Q: The target is Toprim domain-containing protein, from Alcaligenaceae, and the binder is a 67-residue minibinder.

Target sequence: MDKPVESWEARLERLTREREVDRTLQRVQHLPGPPNFDVATWPAAARVWLFKAAIGVPEIAQLGAYWHDASGRLVLPLFDQDGQLIYWQARDVAWTRSSTRPKYVNPEVDKQCLVAKYGRGDPLVLTEDVLSAYRAGQLTEAWSLMGTSLTDCIAASIPANRPVRVWLDPDGPGRRAARTITKQLCSLGIDARRIVSRADPKILSNREIRHLLES

Starting binder sequence: MTYRDFKRDIYQYMDFLRKARNPVIKRVILEFLKFAMEDMKELPEEDREKLIRLFRRLMREYRREQQ

Predicted complex (target, then binder):
């Protein structure tokens, strides 16, 4: 059984192209284009990555997500409450710790007040990544910090009477950041508690998410 | 980009807009149309005015179809 084997020359050419594409992408101040909205044509790796987070065709549309063929990345736009585009992330869906490309490419903008918001209700859930906030947002209000830091701007926007659940990824950096963020919110008088889970929030079923939110 | 490139893009994005069902996807497509309109400021004034008139006509047709 023959598997396609990429030649040394083809590999070098591919890696050079990918680096050039990512560099060009970082300079884009609007959405990366052209968009590919036809989910059936997306690479299987992209569909599997989304399926693992229970993100199907309707959810893809609700996220405004599209495939960017030229960079081989899934683009997640972020809109504010007025429907204005304020950010985007271009995710390498096949990224691993051994990858030579960055996990995300995104515009260079001031991120001080930048948060991705989904859903309504209490408690307010804070997550690392956008898909986790989207998933928790099906059951309550969730914000993605798009990272592991809670800025002063974002913290100030949380009313003191609002219960908060800090739900970052269950790895070393995520656990440390969750402790820091929880202490920060508590020092502001906010009822903040951490959620600890077996996996990233987006991987859990809605039943598991609901259970953790009610605990 | 040339006049023909912008014209092609406007028609293509309008076709995407007509086919899309989800409001968020429509918003994404509208962002791409906005970017195209900004980028065509590099064209001669006459060509740009033709493309603006084309875009306005297609948008009016689209809005009628949505009623």
């Amino acid at each position: 059984m023959d598997k396609p084997v990429e030649s040394w020359e083809a590999r070098l050419e591919r890696l050079t192209r990918e680096r050039e594409v990512d560099r060009t992408l970082q300079r884009v101040q609007h959405l990366p284009g052209p968009p590919n909205f036809d989910v059936a044509t997306w690479p299987a790796a992209a569909r599997v990555w989304l399926f693992k987070a229970a993100i199907g065709v309707p959810e893809i549309a609700q996220l405004g997500a599209y495939w960017h063929d030229a960079s081989g990345r899934l683009v997640l736009p972020l809109f504010d409450q007025d429907g204005q585009l304020i950010y985007w992330q271009a995710r390498d869906v096949a990224w691993t710790r051994s990858s030579t490309r960055p996990k995300y490419v995104n515009p260079e903008v001031d991120k001080q007040c930048l948060v991705a918001k989904y859903g309504r209700g209490d408690p307010l859930v804070l997550t690392e990544d956008v898909l986790s906030a989207y998933r928790a947002g099906q059951l309550t209000e969730a914000w993605s910090l798009m990272g592991t830091s809670l800025t002063d701007c974002i913290a100030a926007s949380i009313p003191a009477n609002r219960p908060v659940r800090v739900w970052l990824d269950p790895d070393g950096p995520g656990r440390r950041a969750a402790r820091t963020i929880t202490k920060q919110l508590c020092s502001l008088g906010i009822d903040a508690r951490r959620i600890v889970s077996r996996a990233d929030p987006k991987i859990l079923s809605n039943r598991e998410i609901r259970h953790l939110l009610e605990s | 980009m040339t006049y023909r490139d912008f014209k092609r893009d406007i028609y293509q994005y309008m076709d995407f807009l007509r086919k899309a069902r989800n409001p968020v996807i429509k918003r994404v497509i509208l962002e791409f149309l906005k970017f195209a309109m900004e980028d065509m400021k590099e064209l001669p004034e006459e060509d740009r005015e033709k493309l603006i008139r084309l875009f306005r006509r297609l948008m009016r047709e689209y809005r009628r179809e949505q009623q």

A: Everything said here about structure and effect is what a structure prediction model expects, not a measurement, and real binding may differ.

Q: The first round makes the swap Phe16→Ile in the binder's helix 1. What happens?

A: Predicted affinity is about the same, so the starting design remains the template. In it, the binder's Phe16 rests against Phe37 of the target, and Ile16 still does. The one loss is nearby, where the binder's Ile25 no longer reaches the target's Gly64. A likely reason for the small effect is that both side chains are greasy and bulky enough to cover Phe37, so the aromatic ring isn't essential here.

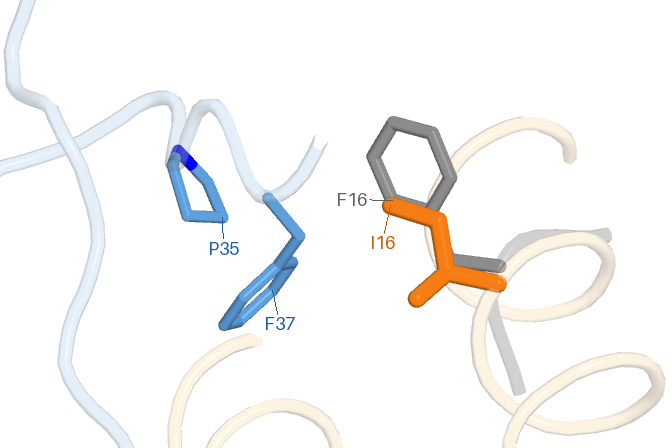
Phe16→Ile, with the old side chain in gray, the new one in orange and the target's Pro35 and Phe37 in blue. Each close-up shows one of several predicted models, with close polar atoms joined by dashes; only those that persist from model to model count as bonds in the text.

Q: Next is Phe32→Val, in the binder's helix 2. What does the smaller side chain do?

A: Predicted affinity is far lower, and the template keeps Phe32. That ring is the broadest contact in the template, touching the target's Leu31, Pro32, Gly33, Pro35 and Tyr66. With Val32 the model settles on no placement it trusts, so there are no new contacts to compare. Valine is greasy too, which suggests that being water-repellent isn't enough at this position; it may simply be too small to fill the space left by the ring.

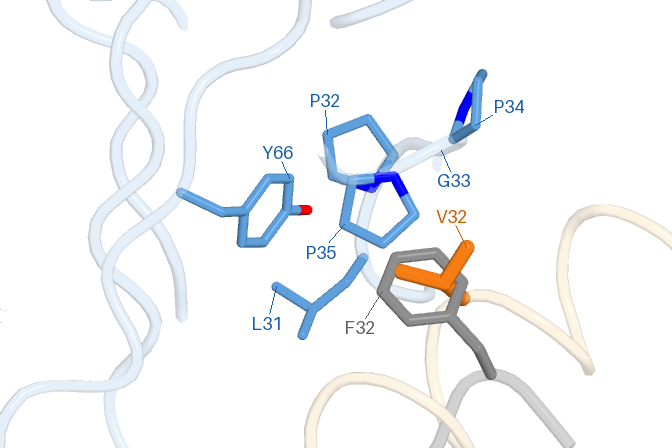
Phe32→Val beside the target's Leu31, Pro32, Gly33, Pro34, Pro35 and Tyr66.

Q: The following round turns to the loop between helices 1 and 2, with Asn22→Ser. How does it fare?

A: Predicted affinity is higher, and Ser22 joins the template. Asn22 only sits against the target's Ala61. Ser22 keeps that contact and adds a hydrogen bond from its side chain to the backbone of Ala61. Close by, the binder's Val24 also gains a contact with the target's Gly64. The likely benefit is that a small polar side chain can pair with the exposed backbone without crowding it.

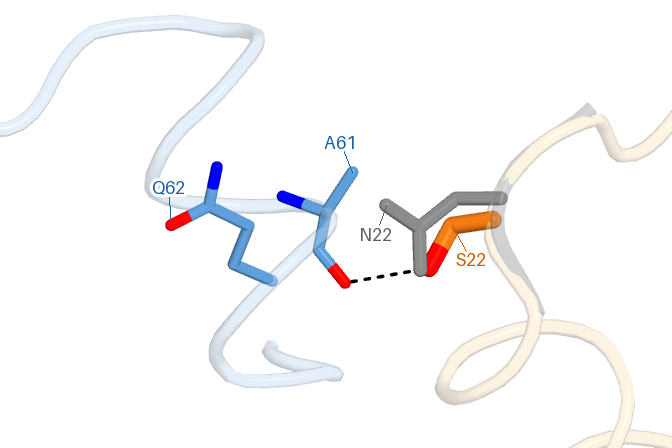
Asn22→Ser beside the target's Ala61 and Gln62.

Q: With Ser22 in place, the swap is Glu31→Leu, in helix 2. Does trading a charge for a greasy side chain matter?

A: Predicted affinity is about the same, so Glu31 stays in the template. Glu31 lies along three greasy target residues, Leu31, Phe79 and Leu85, and Leu31 in the binder touches the same three. The binder's Val28 loses its contact with the target's Gly64. One might expect leucine to suit such neighbors better, but no gain appears. Perhaps the carbon chain of glutamate already covers them adequately.

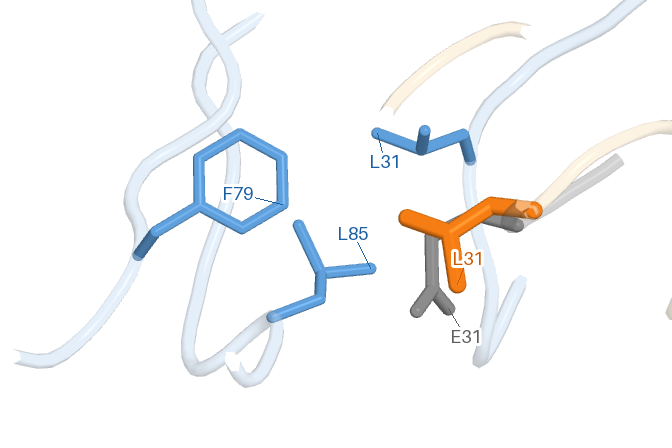
Glu31→Leu beside the target's Leu31, Phe79 and Leu85.

Q: Position 32 comes up again, this time as Phe32→Asp. What does a negative charge do there?

A: Predicted affinity is far lower, and Phe32 is retained. The ring still spans the target's Leu31, Pro32, Gly33, Pro35 and Tyr66 in the template. Asp32 leaves the model without a placement it can stand behind, so its contacts can't be read. The probable cause is that a short, charged side chain replaces a large greasy one facing a mostly greasy surface, and burying a charge there is costly.

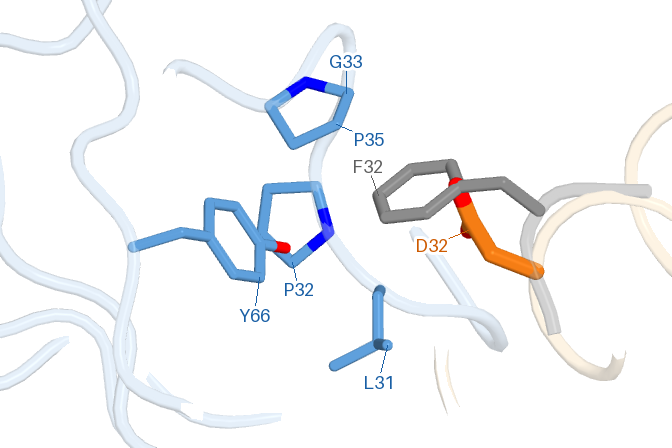
Phe32→Asp, laid onto the earlier design's pose, beside the target's Leu31, Pro32, Gly33, Pro35 and Tyr66.

Q: Now the loop once more: Ser22→Ile. What does a larger, greasy side chain do against Ala61?

A: Predicted affinity is lower, and the template holds on to Ser22. Ile22 still touches the target's Ala61, but the hydrogen bond to that residue's backbone is gone. Other contacts shift as well: the binder's Val24 gains the target's Leu63, while Phe16 loses Phe37 and Val28 loses Gly64. Isoleucine can't form the side-chain hydrogen bond that serine makes, and its extra bulk may be what disturbs the neighbors.

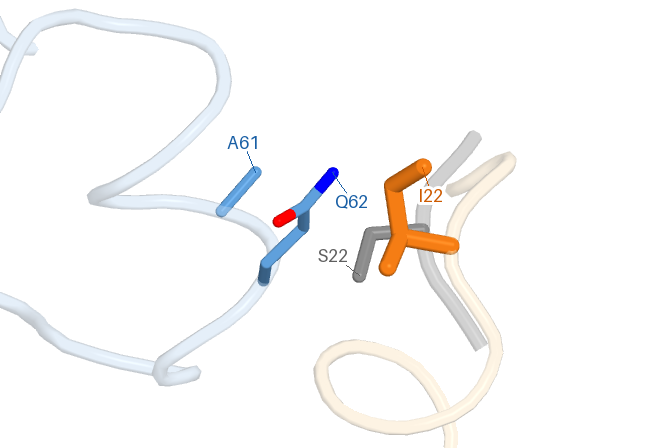
Ser22→Ile beside the target's Ala61 and Gln62.

Q: Ile25→Val is the next swap, near the start of helix 2. It shortens the side chain by a single carbon. Is that noticeable?

A: Hardly: predicted affinity is about the same, and Ile25 stays. The template's Ile25 nestles among the target's Phe37, Ala61 and Gly64. Val25 keeps the first two and gives up Gly64. The two side chains share the same greasy, branched character, which probably explains why the trim costs so little.

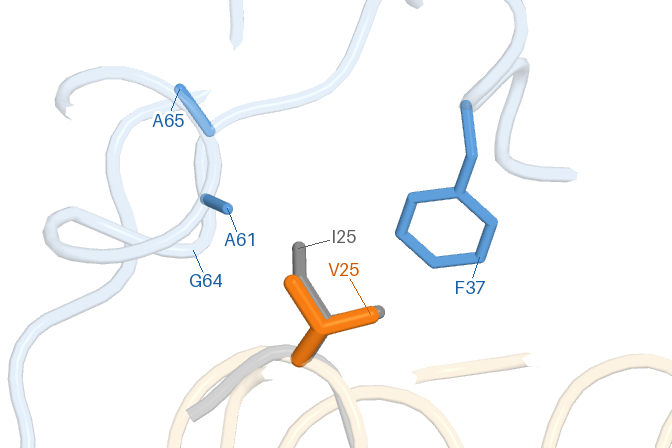
Ile25→Val beside the target's Phe37, Ala61, Gly64 and Ala65.

Q: Position 32 again, with Phe32→His. This side chain is a ring, but a polar one. How does it do?

A: Predicted affinity is lower, though the fall is smaller than with valine or aspartate, and the template keeps Phe32. His32 holds on to the target's Leu31 and Pro35 and forms a hydrogen bond with Tyr66, but it loses Pro32 and Gly33. It seems that one polar contact doesn't repay the greasy coverage given up.

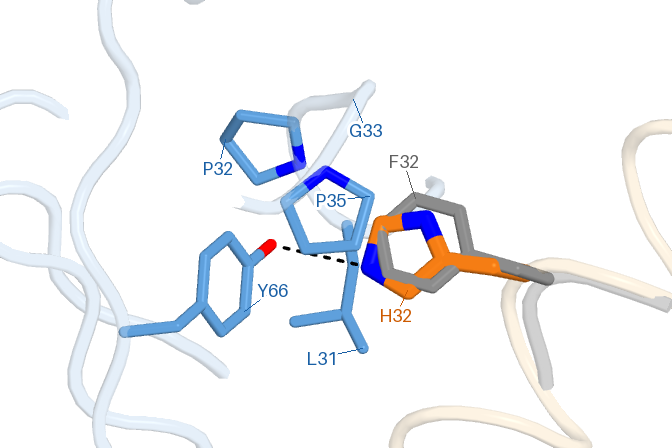
Phe32→His beside the target's Leu31, Pro32, Gly33, Pro35 and Tyr66.

Q: Further along helix 2, the swap is Phe35→Gly. It removes the whole side chain. What follows?

A: Predicted affinity is higher, so Gly35 enters the template beside Ser22. In the template, Phe35 leans on a single target residue, His30. Gly35 has no side chain to offer and makes only marginal contact there. The lost contact can't explain the gain, and glycine usually loosens a helix, which makes the result more surprising. One possibility is that a large greasy ring at the edge of the interface was costing more than it gave.

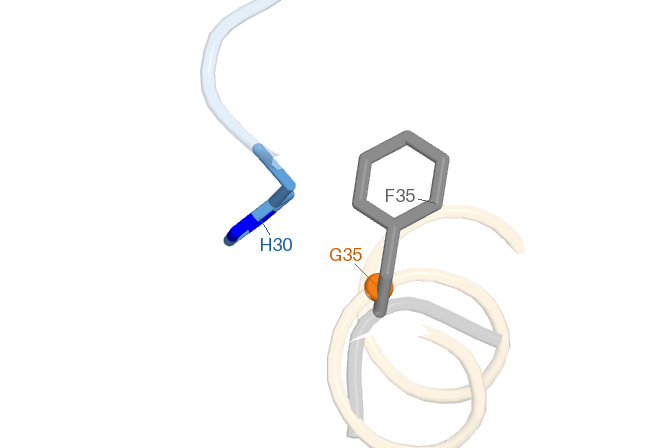
Phe35→Gly beside the target's His30.

Q: Phe32→His returns, now on the template carrying Ser22 and Gly35. Is the answer the same as before?

A: Not quite: this time predicted affinity is about the same, though with no gain to carry forward, so Phe32 stays. His32 touches the target's Leu31, Pro35 and Tyr66 and has a hydrogen bond to Tyr66. Pro32 and Gly33 are again lost. Elsewhere, the binder's Val24 drops Gly64 and Phe79, and Val28 drops Leu31. Only the template differs between the two rounds, so the cost of histidine seems to depend on whether position 35 holds phenylalanine or glycine. The contacts don't show why.

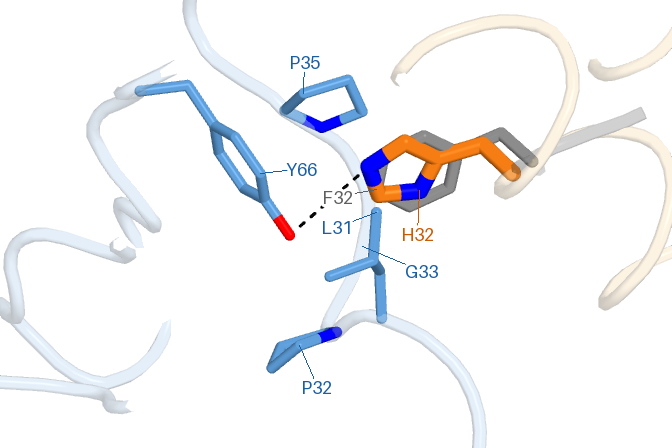
Phe32→His, on the template with Gly35, beside the target's Leu31, Pro32, Gly33, Pro35 and Tyr66.

Q: On that same template comes Phe32→Leu. This side chain is greasy like phenylalanine, but has no ring. What is the result?

A: Predicted affinity is higher, and Leu32 joins Ser22 and Gly35 in the template. Leu32 itself touches less of the target than Phe32 did, keeping Leu31 and Pro35 but losing Pro32, Gly33 and Tyr66. Around it, the binder's Phe16 gains Pro35, and Asp39 gains a hydrogen bond to His30. Against that, Ser22 no longer packs against Ala61, and Val24 loses Gly64 and Phe79. Perhaps leucine is long enough to stay on the greasy patch yet slim enough to let its neighbors settle closer. Valine was tried only on the starting design, so the two aren't a clean comparison.

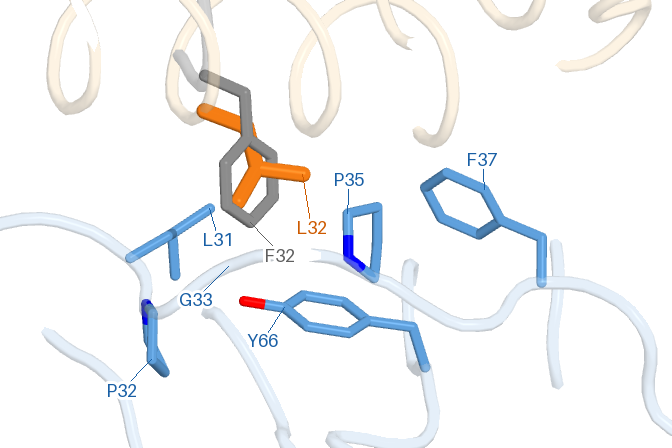
Phe32→Leu beside the target's Leu31, Pro32, Gly33, Pro35, Phe37 and Tyr66.

Q: Next is Arg8→Lys, in helix 1. What does exchanging one positive charge for another do?

A: Predicted affinity is about the same, and Arg8 remains. Neither side chain has a lasting contact with the target. With the charge preserved and no partner across the interface, there is little for the swap to change.

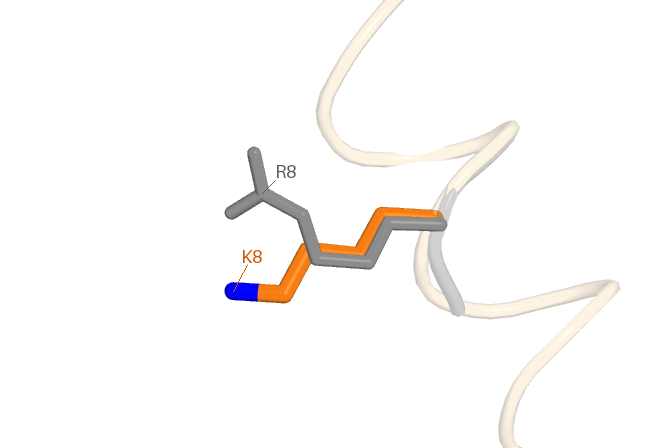
Arg8→Lys, with no target residue close enough to be drawn.

Q: Then Glu42→Gln, late in helix 2. This one removes a negative charge. Does the target feel it?

A: Apparently not, since predicted affinity is about the same, and the template keeps Glu42. The residue has no lasting contact with the target in either form. Glutamine is close to glutamate in size, and the missing charge seems too far from the target to count.

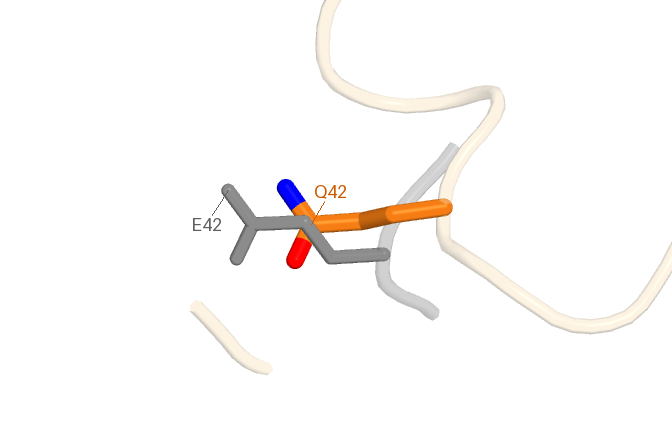
Glu42→Gln, with no target residue close enough to be drawn.

Q: Back in helix 1, the swap is Tyr13→Arg. An aromatic side chain gives way to a long, charged one. How does it turn out?

A: Predicted affinity is far lower, and Tyr13 stays. In the template, its ring lies against the target's Pro34 and Pro35. Arg13 scarcely meets either proline, and the binder's Phe16 loses Pro35 as well. A new contact between the binder's Val28 and the target's Pro77 doesn't make up for it. Aromatic rings generally pack well on proline, whereas a charged side chain gains little from so greasy a surface, which is the likely reason for the drop.

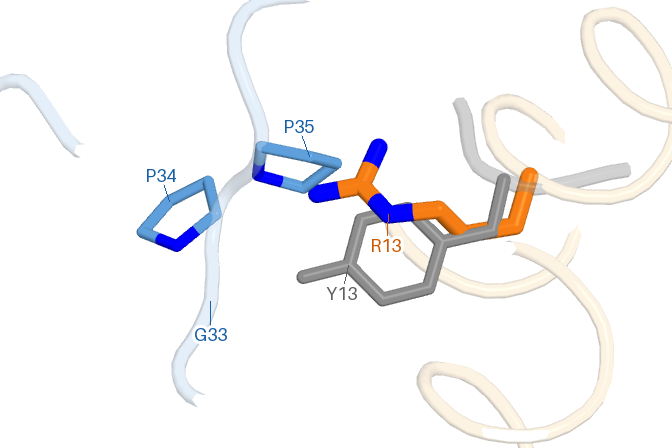
Tyr13→Arg beside the target's Gly33, Pro34 and Pro35.

Q: And Glu45→Gln, in helix 3?

A: Predicted affinity is about the same, so Glu45 is kept. As at position 42, neither the old side chain nor the new one has a lasting contact with the target, and losing the charge makes no visible difference.

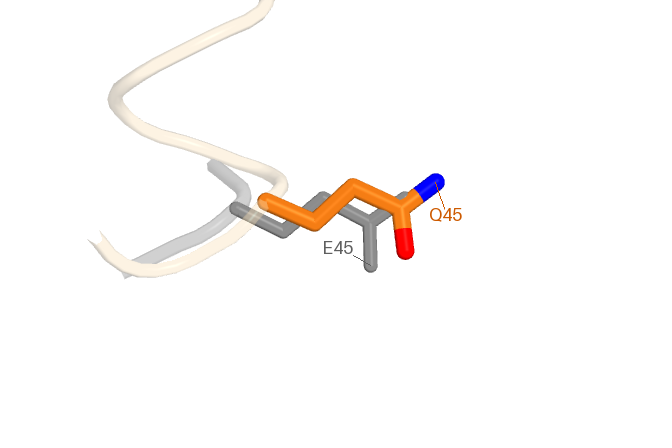
Glu45→Gln, with no target residue close enough to be drawn.

Q: That was the last round. Which design stands as the best?

A: It is the template with Asn22→Ser/Phe35→Gly/Phe32→Leu, and its predicted affinity is far higher than that of the starting design. Its sequence is: MTYRDFKRDIYQYMDFLRKARSPVIKRVILELLKGAMEDMKELPEEDREKLIRLFRRLMREYRREQQ

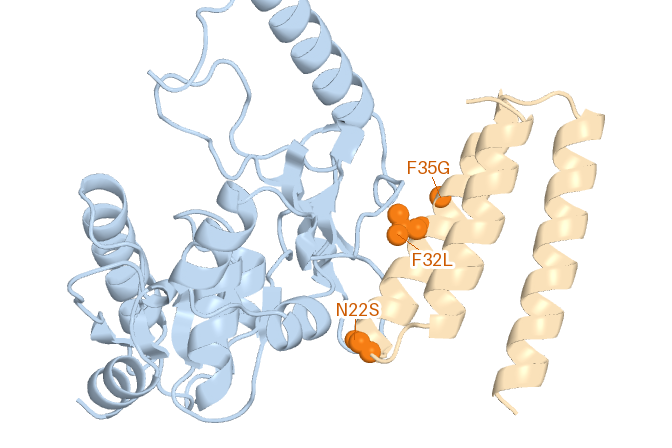
The whole final complex, with the target in pale blue, the binder in pale orange and the side chains that differ from the start as orange spheres.

Q: What, then, does this target want from a binder?

A: The predictions favor a greasy face built from helices 1 and 2, with a small polar residue in the loop between them. At position 13, keep an aromatic side chain on the target's Pro34 and Pro35, because the charged arginine tried there is predicted to be very costly. Position 16 needs greasy bulk over Phe37, and position 25 a branched, greasy side chain against Phe37 and Ala61. Both tolerate a modest change of shape.

Position 32 is the most sensitive. Leucine does best once Gly35 is present, while aspartate and valine fare very badly on the earlier templates. Histidine costs affinity beside Phe35 but not beside Gly35, so a choice at one of these positions should be checked against the other.

In the loop, position 22 favors serine, whose side chain can hydrogen-bond to the backbone of Ala61. Bulky isoleucine gives that up. At position 35 the predictions prefer glycine to phenylalanine. In the final model the backbone of Gly35 hydrogen-bonds to the target's His30, as does Asp39, though that doesn't prove where the gain comes from.

Position 31 accepts either glutamate or leucine beside Leu31, Phe79 and Leu85. Swaps at positions 8, 42 and 45, away from the target, change little, so effort is better spent on the residues that touch it. What to avoid, on these predictions, is charge facing the prolines, too small a side chain at position 32 and unneeded bulk in the loop.